Substitutions in a minibinder against an OmpA family protein

The target was an OmpA family protein from Varunaivibrio sulfuroxidans.

Target sequence: MQVLFPPEQTKIPDDALNALGTLAQRMKGNDALRLQLLAYAGGADLNASKARRLSLSRALSVRSHLIQSGVRSTRIDVRALGDKSSKGDPNRVDITIVER

Starting binder sequence: NFLTEREKKEEREDRIFDRLFAKFMKEAQEIIEKYKNIPNPREREEKINEKFNKAYEKFEKEIDREWAQQ

Predicted starting complex, target first:
């Protein structure tokens, strides 16, 4: 699952909210699952450090929403990867479901 | 071999970010550990989220302050 962000934005787009809600319900129904959030940011005016800072803010926005939706905070791992996306949209958070 | 002024600034910004990010992550782990055993699930997650957001705001202010010192 991916959440796409407009350039330089950290607010979760409205079109991702339904999918995040469904994901939160799946997590509440199966305690064996964990989430891994891999966040990326890119832009012409972003050096590596600024891209990593923006990607962290995006990951934390998604994390906060999932917690508010009932996912326990200890079940969410965050990686702020900045401009190190090799493929795909450089402005995104990838969400992977992993089993413990 | 020769670093431009832009490259020197970016290397300093990277070192500052890495140090402050590590400090923030350690604080975040301590917050979760400190409050993880609150019995009420809603109160527990609200407390962790409140403290986590304050730690993140402090991290953001420290980044702004130190990056501006050039």
């Amino acid at each position: 699952m991916q959440v796409l962000f407009p350039p330089e934005q950290t607010k979760i787009p409205d079109d991702a909210l339904n999918a995040l809600g469904t994901l939160a319900q799946r997590m509440k129904g199966n305690d064996a699952l964990r989430l891994q959030l891999l966040a990326y940011a890119g832009g012409a005016d972003l050096n590596a450090s600024k891209a990593r800072r923006l990607s962290l803010s995006r990951a934390l926005s998604v994390r906060s929403h999932l917690i508010q939706s009932g996912v326990r905070s200890t079940r969410i791992d965050v990686r702020a990867l900045g401009d190190k996306s090799s493929k795909g949209d450089p402005n995104r958070v990838d969400i992977t479901i992993v089993e413990r | 071999n020769f670093l431009t002024e832009r490259e020197k600034k970016e290397e300093r910004e990277d070192r500052i970010f890495d140090r402050l990010f590590a400090k923030f992550m350690k604080e975040a782990q301590e917050i979760i550990e400190k409050y993880k055993n609150i019995p009420n699930p809603r109160e527990r997650e609200e407390k962790i989220n409140e403290k986590f957001n304050k730690a993140y705001e402090k991290f953001e202010k420290e980044i702004d302050r130190e990056w501006a010192q050039q």

All structures and binding changes described here were predicted by computation rather than observed in experiments.

The first mutant, E45Y, ranked far lower than the starting binder. In the binder's second helix, E45 had rested against target R72 and hydrogen-bonded to target S73, including its backbone. With tyrosine there, the complex could not be modelled reliably. A bulky, neutral ring is probably a poor stand-in for a carboxylate that accepts hydrogen bonds beside an arginine.

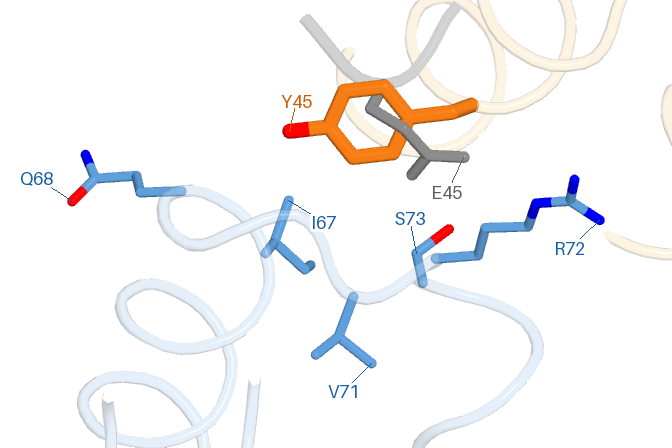
E45Y is shown near target R72 and S73, with the old side chain in gray, the new one in orange and target residues in blue. Dashes in these pictures mark polar contacts in a single prediction; the text follows the consensus of the predictions, so the two can differ.

With I32Y, in the binder's first helix, the modelled interface deteriorated. I32 had only grazed target R63 and T74, whereas the tyrosine hydrogen-bonded to R72 and lay against S73. Farther away, binder E10 and E13 lost their contacts with target N47. The larger residue may have shifted the binder, gaining local contacts at the expense of distant ones.

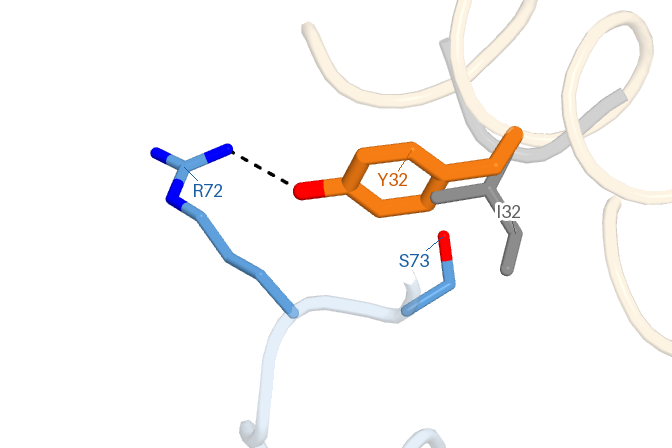
I32Y is shown with target R72 and S73, the old binder superimposed on the new pose.

The double substitution E60S/D64Q was predicted to diminish binding sharply. Binder E60 and D64, a turn apart on the second helix, had each formed a salt bridge with target R53. Serine and glutamine can make hydrogen bonds but carry no charge, and the mutant had no dependable binding pose. Losing the negative charge around R53 was the likely cause, though the pair could not show which position mattered more.

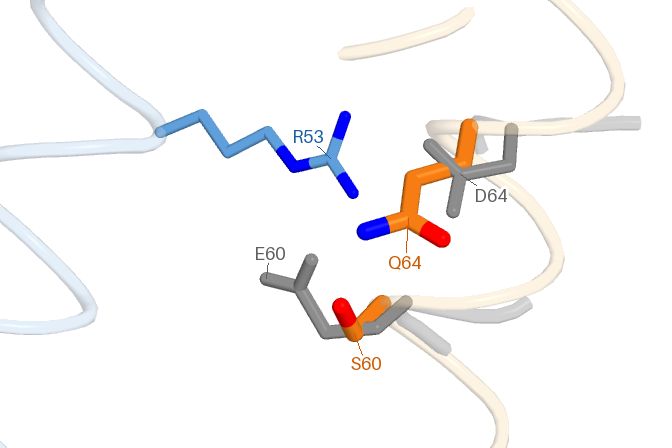
E60S/D64Q is shown with target R53, the mutant overlaid on the earlier pose.

D64E alone also ranked far lower. Glutamate kept the charge with which binder D64 had paired with target R53, adding only a methylene group, yet the binder's placement became uncertain. Charge was evidently not enough, and the shorter reach of aspartate may have suited this salt bridge.

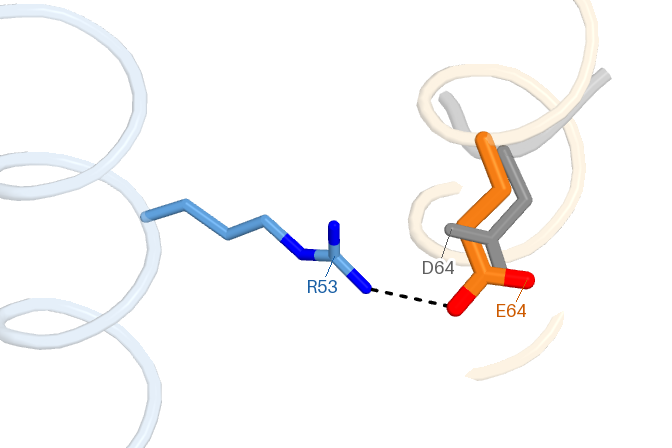
D64E is shown beside target R53.

N49Y made the modelled interface deteriorate severely. Binder N49, on the second helix, had only brushed target S64, so there was little contact to lose. The mutant gave no trustworthy pose to explain the result, although a large, rigid ring may have been hard to accommodate there.

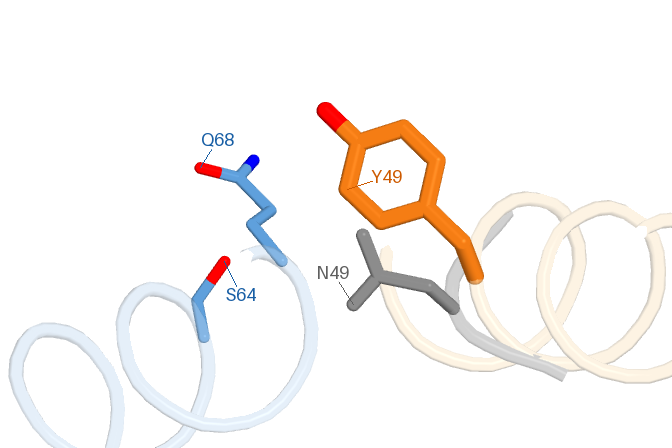
N49Y is shown with target S64 and Q68, the mutant overlaid on the earlier pose.

The W67Y mutant ranked lower. Near the end of the binder's second helix, W67 had lain across target S49, K50 and R53. A broad indole ring is well suited to covering the long side chains of lysine and arginine. Tyrosine presumably covered them less well, but its contacts could not be assigned with confidence. The starting binder remained the parent sequence.

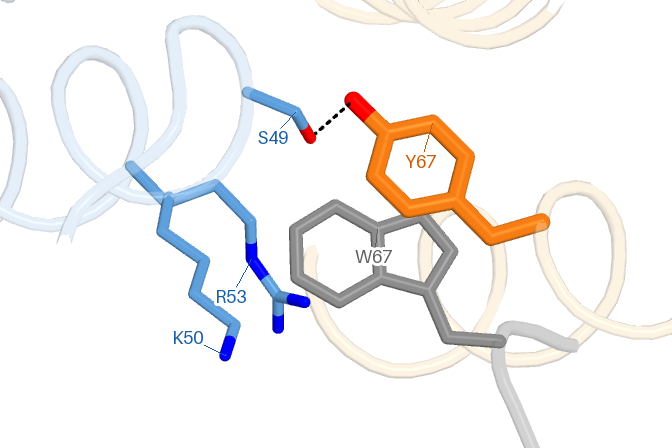
W67Y is shown with target S49, K50 and R53.

D14L, in the binder's first helix, was predicted to boost binding greatly. D14 had hydrogen-bonded to target S49, while leucine packed against both A48 and S49 at the start of a target helix. Binder E10 also gained packing and a backbone hydrogen bond with A48, and binder E13 gained a hydrogen bond to S49. Shielding a charged group from water is costly, so a nonpolar residue may have suited these small side chains better while its neighbours supplied the polar contacts. This mutant became the parent sequence.

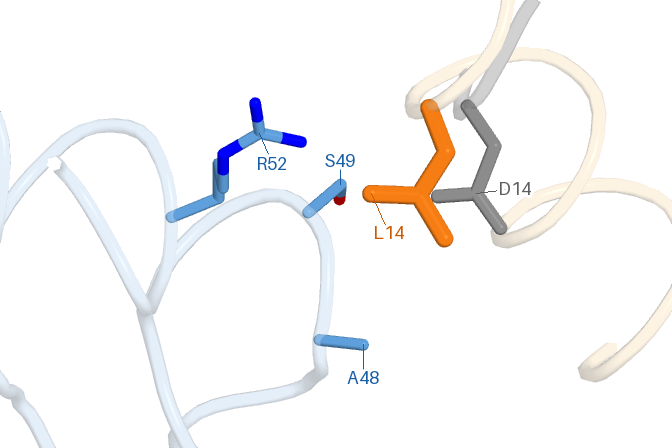
D14L is shown with target A48, S49 and R52.

Y56F left the ranking essentially unchanged. Binder Y56, in the second helix, had packed against target L56 and L60 and hydrogen-bonded to S57. Phenylalanine lost that bond but touched the same residues, and binder N49 picked up contacts with target S64 and I67. The ring seemed to matter more than its hydroxyl, and the parent sequence kept tyrosine.

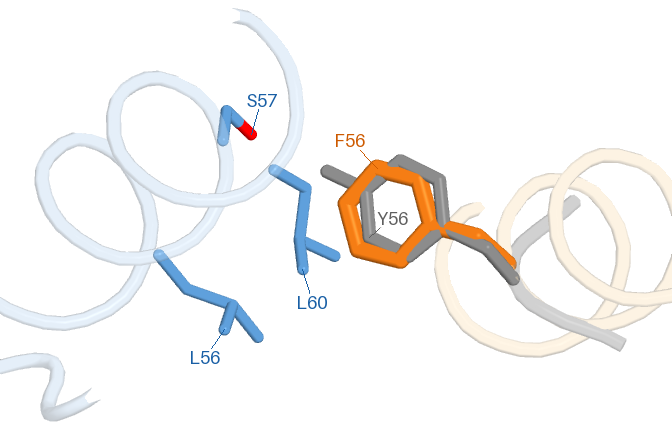
Y56F is shown with target L56, S57 and L60.

With F52D, the modelled interface deteriorated badly. Binder F52, a turn earlier on the same helix, had sat against target L60 and R63. Aspartate formed a salt bridge with R63 but no longer covered L60. Small gains elsewhere came with the loss of the hydrogen bond from binder E13 to target N47. The new ion pair apparently could not repay the lost hydrophobic packing, so a nearby arginine was not reason enough to place an acid.

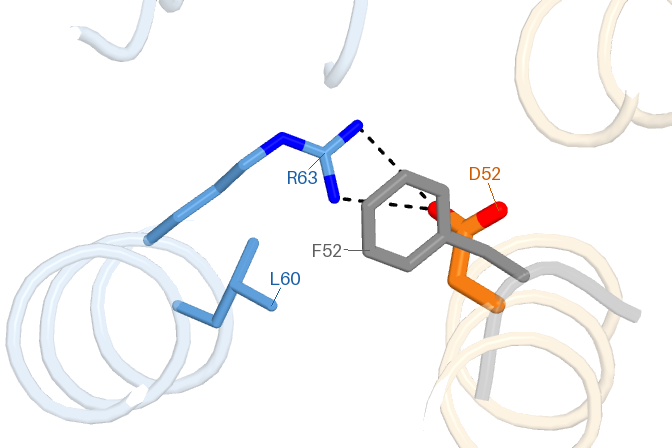
F52D is shown with target L60 and R63.

E10D/F17E, both in the binder's first helix, ranked far below the parent sequence. E10 had touched target N47 and A48 and hydrogen-bonded to the A48 backbone, while F17 had packed against target R52, R53 and L56. No convincing pose emerged for the mutant. Aspartate may have been too short, and glutamate would cover a leucine poorly despite the neighbouring arginines, but the two effects could not be separated.

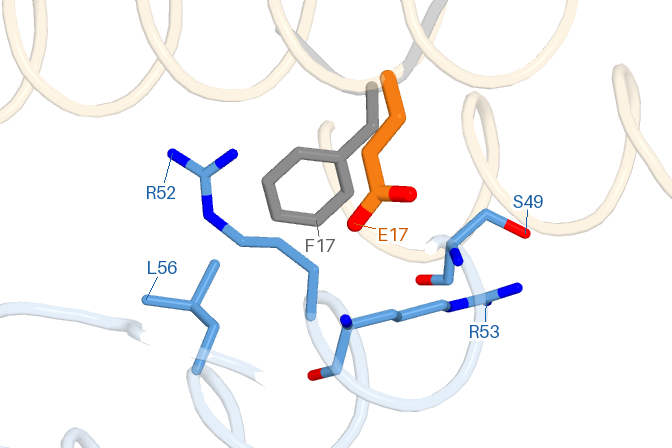
F17E is shown with target S49, R52, R53 and L56, the mutant overlaid on the earlier pose.

For E10Y, the prediction was greatly diminished binding. Tyrosine still touched target N47 but lost the packing and backbone hydrogen bond that E10 had made with A48. Binder E13 also lost its bond to N47. This suggested that a flexible hydrogen-bond acceptor served the start of the target helix better than a ring did.

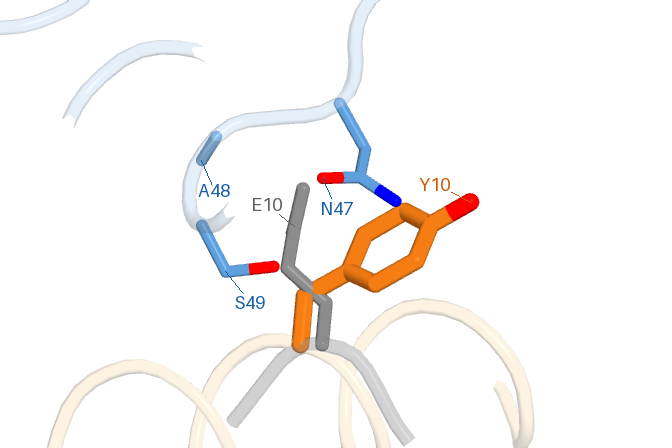
E10Y is shown with target N47, A48 and S49.

The E13H/L14S mutant ranked lower. Binder E13 had hydrogen-bonded to target N47 and S49, and L14 had packed against A48 and S49. Histidine and serine each made only glancing contact with S49. Binder E10 also stopped packing against A48, and binder F17 drew away from target L56. The result was consistent with a need for nonpolar bulk at position 14, although histidine may have contributed.

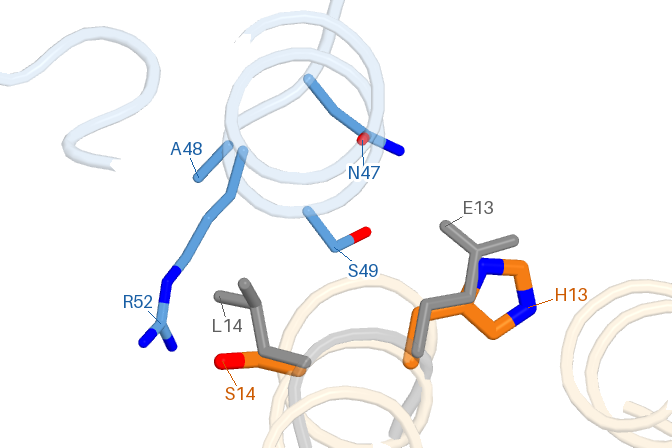
E13H/L14S is shown with target N47, A48, S49 and R52.

L14M/E45I caused the modelled interface to deteriorate steeply. Methionine preserved the packing of binder L14 against target A48 and S49 and also reached R52. Isoleucine, however, barely met target I67, giving up the salt bridge to R72 and the hydrogen bonds to S73 that E45 had made in the parent sequence. The contacts pointed to position 45, as did the earlier E45Y result, but methionine was never tested alone.

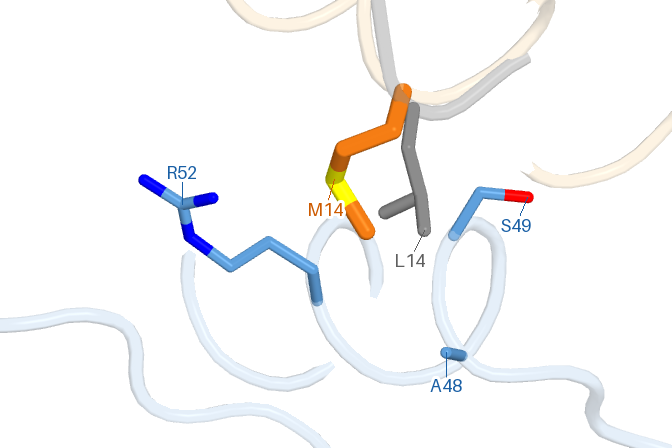
L14M is shown with target A48, S49 and R52.

E45P/D64R was predicted to diminish binding heavily. It removed the binder acid that held target R72 and S73 and one that paired with target R53, and the resulting pose was unreliable. Proline tends to disrupt helices, and an arginine facing R53 would be expected to repel it. Either substitution could have been enough.

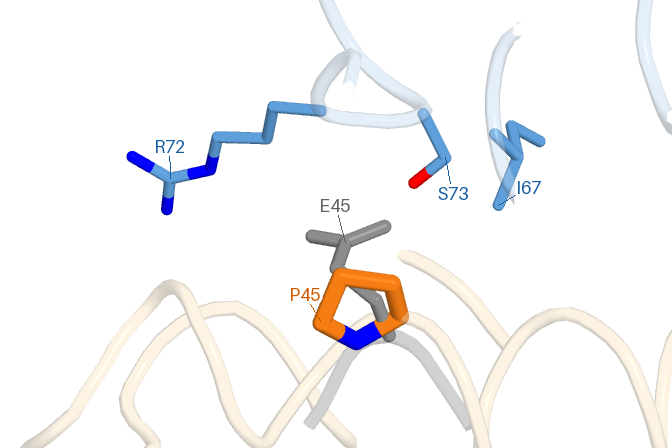
E45P is shown with target I67, R72 and S73, the mutant overlaid on the earlier pose.

With F21Y, in the binder's first helix, the modelled interface improved. F21 had packed against target L56. Tyrosine kept that contact and extended to target A80, touching it and hydrogen-bonding to its backbone. Binder M25, I32 and R44 gained packing against target V78, T74 and R72, respectively, while F17 lost its packing against L56 and E45 against R72. The hydroxyl may have helped by finding a polar partner without displacing the ring. F21Y joined D14L in the parent sequence.

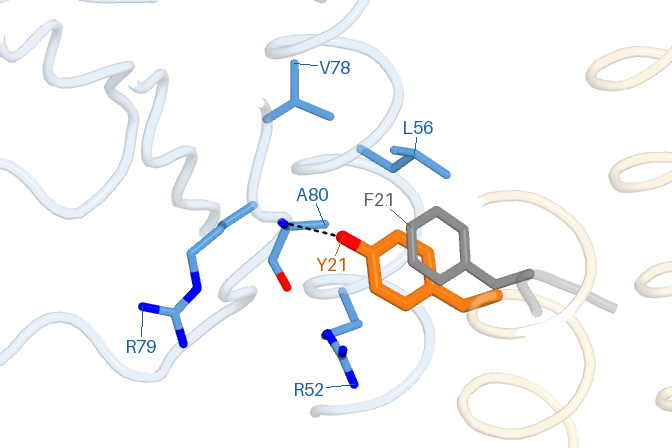
F21Y is shown with target R52, L56, V78, R79 and A80.

E13K/N49L ranked higher than that parent sequence and was carried forward. Binder N49 had made no persistent contact, whereas leucine nestled against target S64, I67 and Q68. Lysine replaced the hydrogen bond from binder E13 to target S49 with packing. Binder E10 moved from target A48 to hydrogen bonds with N47 and S49, and binder Y21 lost its bond to the A80 backbone, so that bond was apparently dispensable. Leucine plausibly filled a nonpolar space where tyrosine had fitted poorly, but neither substitution was tested alone, so the gain belonged to the pair.

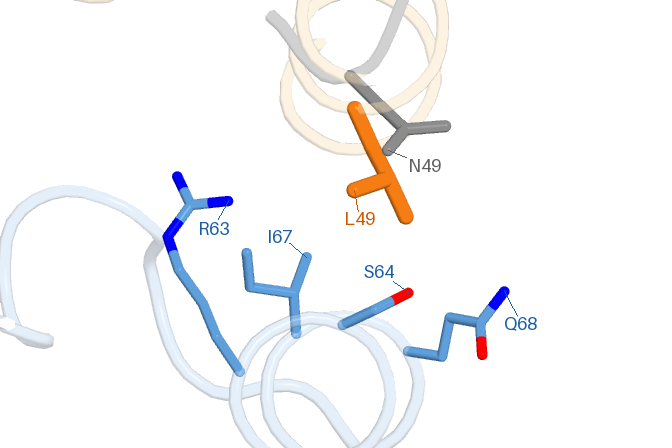
N49L is shown with target R63, S64, I67 and Q68.

The best design overall was E13K/D14L/F21Y/N49L. It ranked far higher than the starting binder, and its interface was predicted with confidence.

Final binder sequence: NFLTEREKKEERKLRIFDRLYAKFMKEAQEIIEKYKNIPNPREREEKILEKFNKAYEKFEKEIDREWAQQ

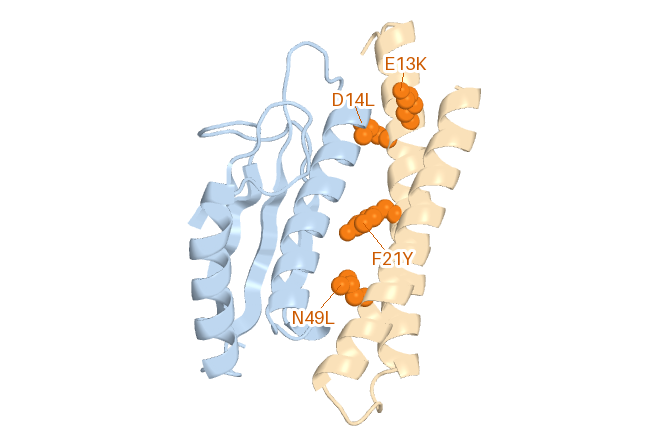
The final complex is shown with the target in pale blue, the binder in pale orange and the substituted side chains as orange spheres.

For this target, the predictions favored aromatic cover along the helix bearing R52, R53, L56, L60 and R63. Binder F17, Y21, F24, F52, Y56 and F59 supplied it, with W67 covering target S49 and R53. Tyrosine was preferred to phenylalanine at binder position 21, either served at 56, and tryptophan was preferred to tyrosine at 67. Leucine suited binder position 14, against target A48 and S49. Leucine at 49, against target I67, was favored together with lysine at 13.

Around that packing, the predictions favored precisely placed acids: binder E10 at target N47 and S49, E45 at R72 and S73, and E60 and D64 at R53, with aspartate preferred to glutamate at 64. Binder D18 paired with target R52 but was never varied. The changes to avoid, by the same predictions, were removing or resizing the tested acids, trading hydrophobic cover for charge as in F52D, and putting tyrosine at binder positions 10, 32, 45 or 49.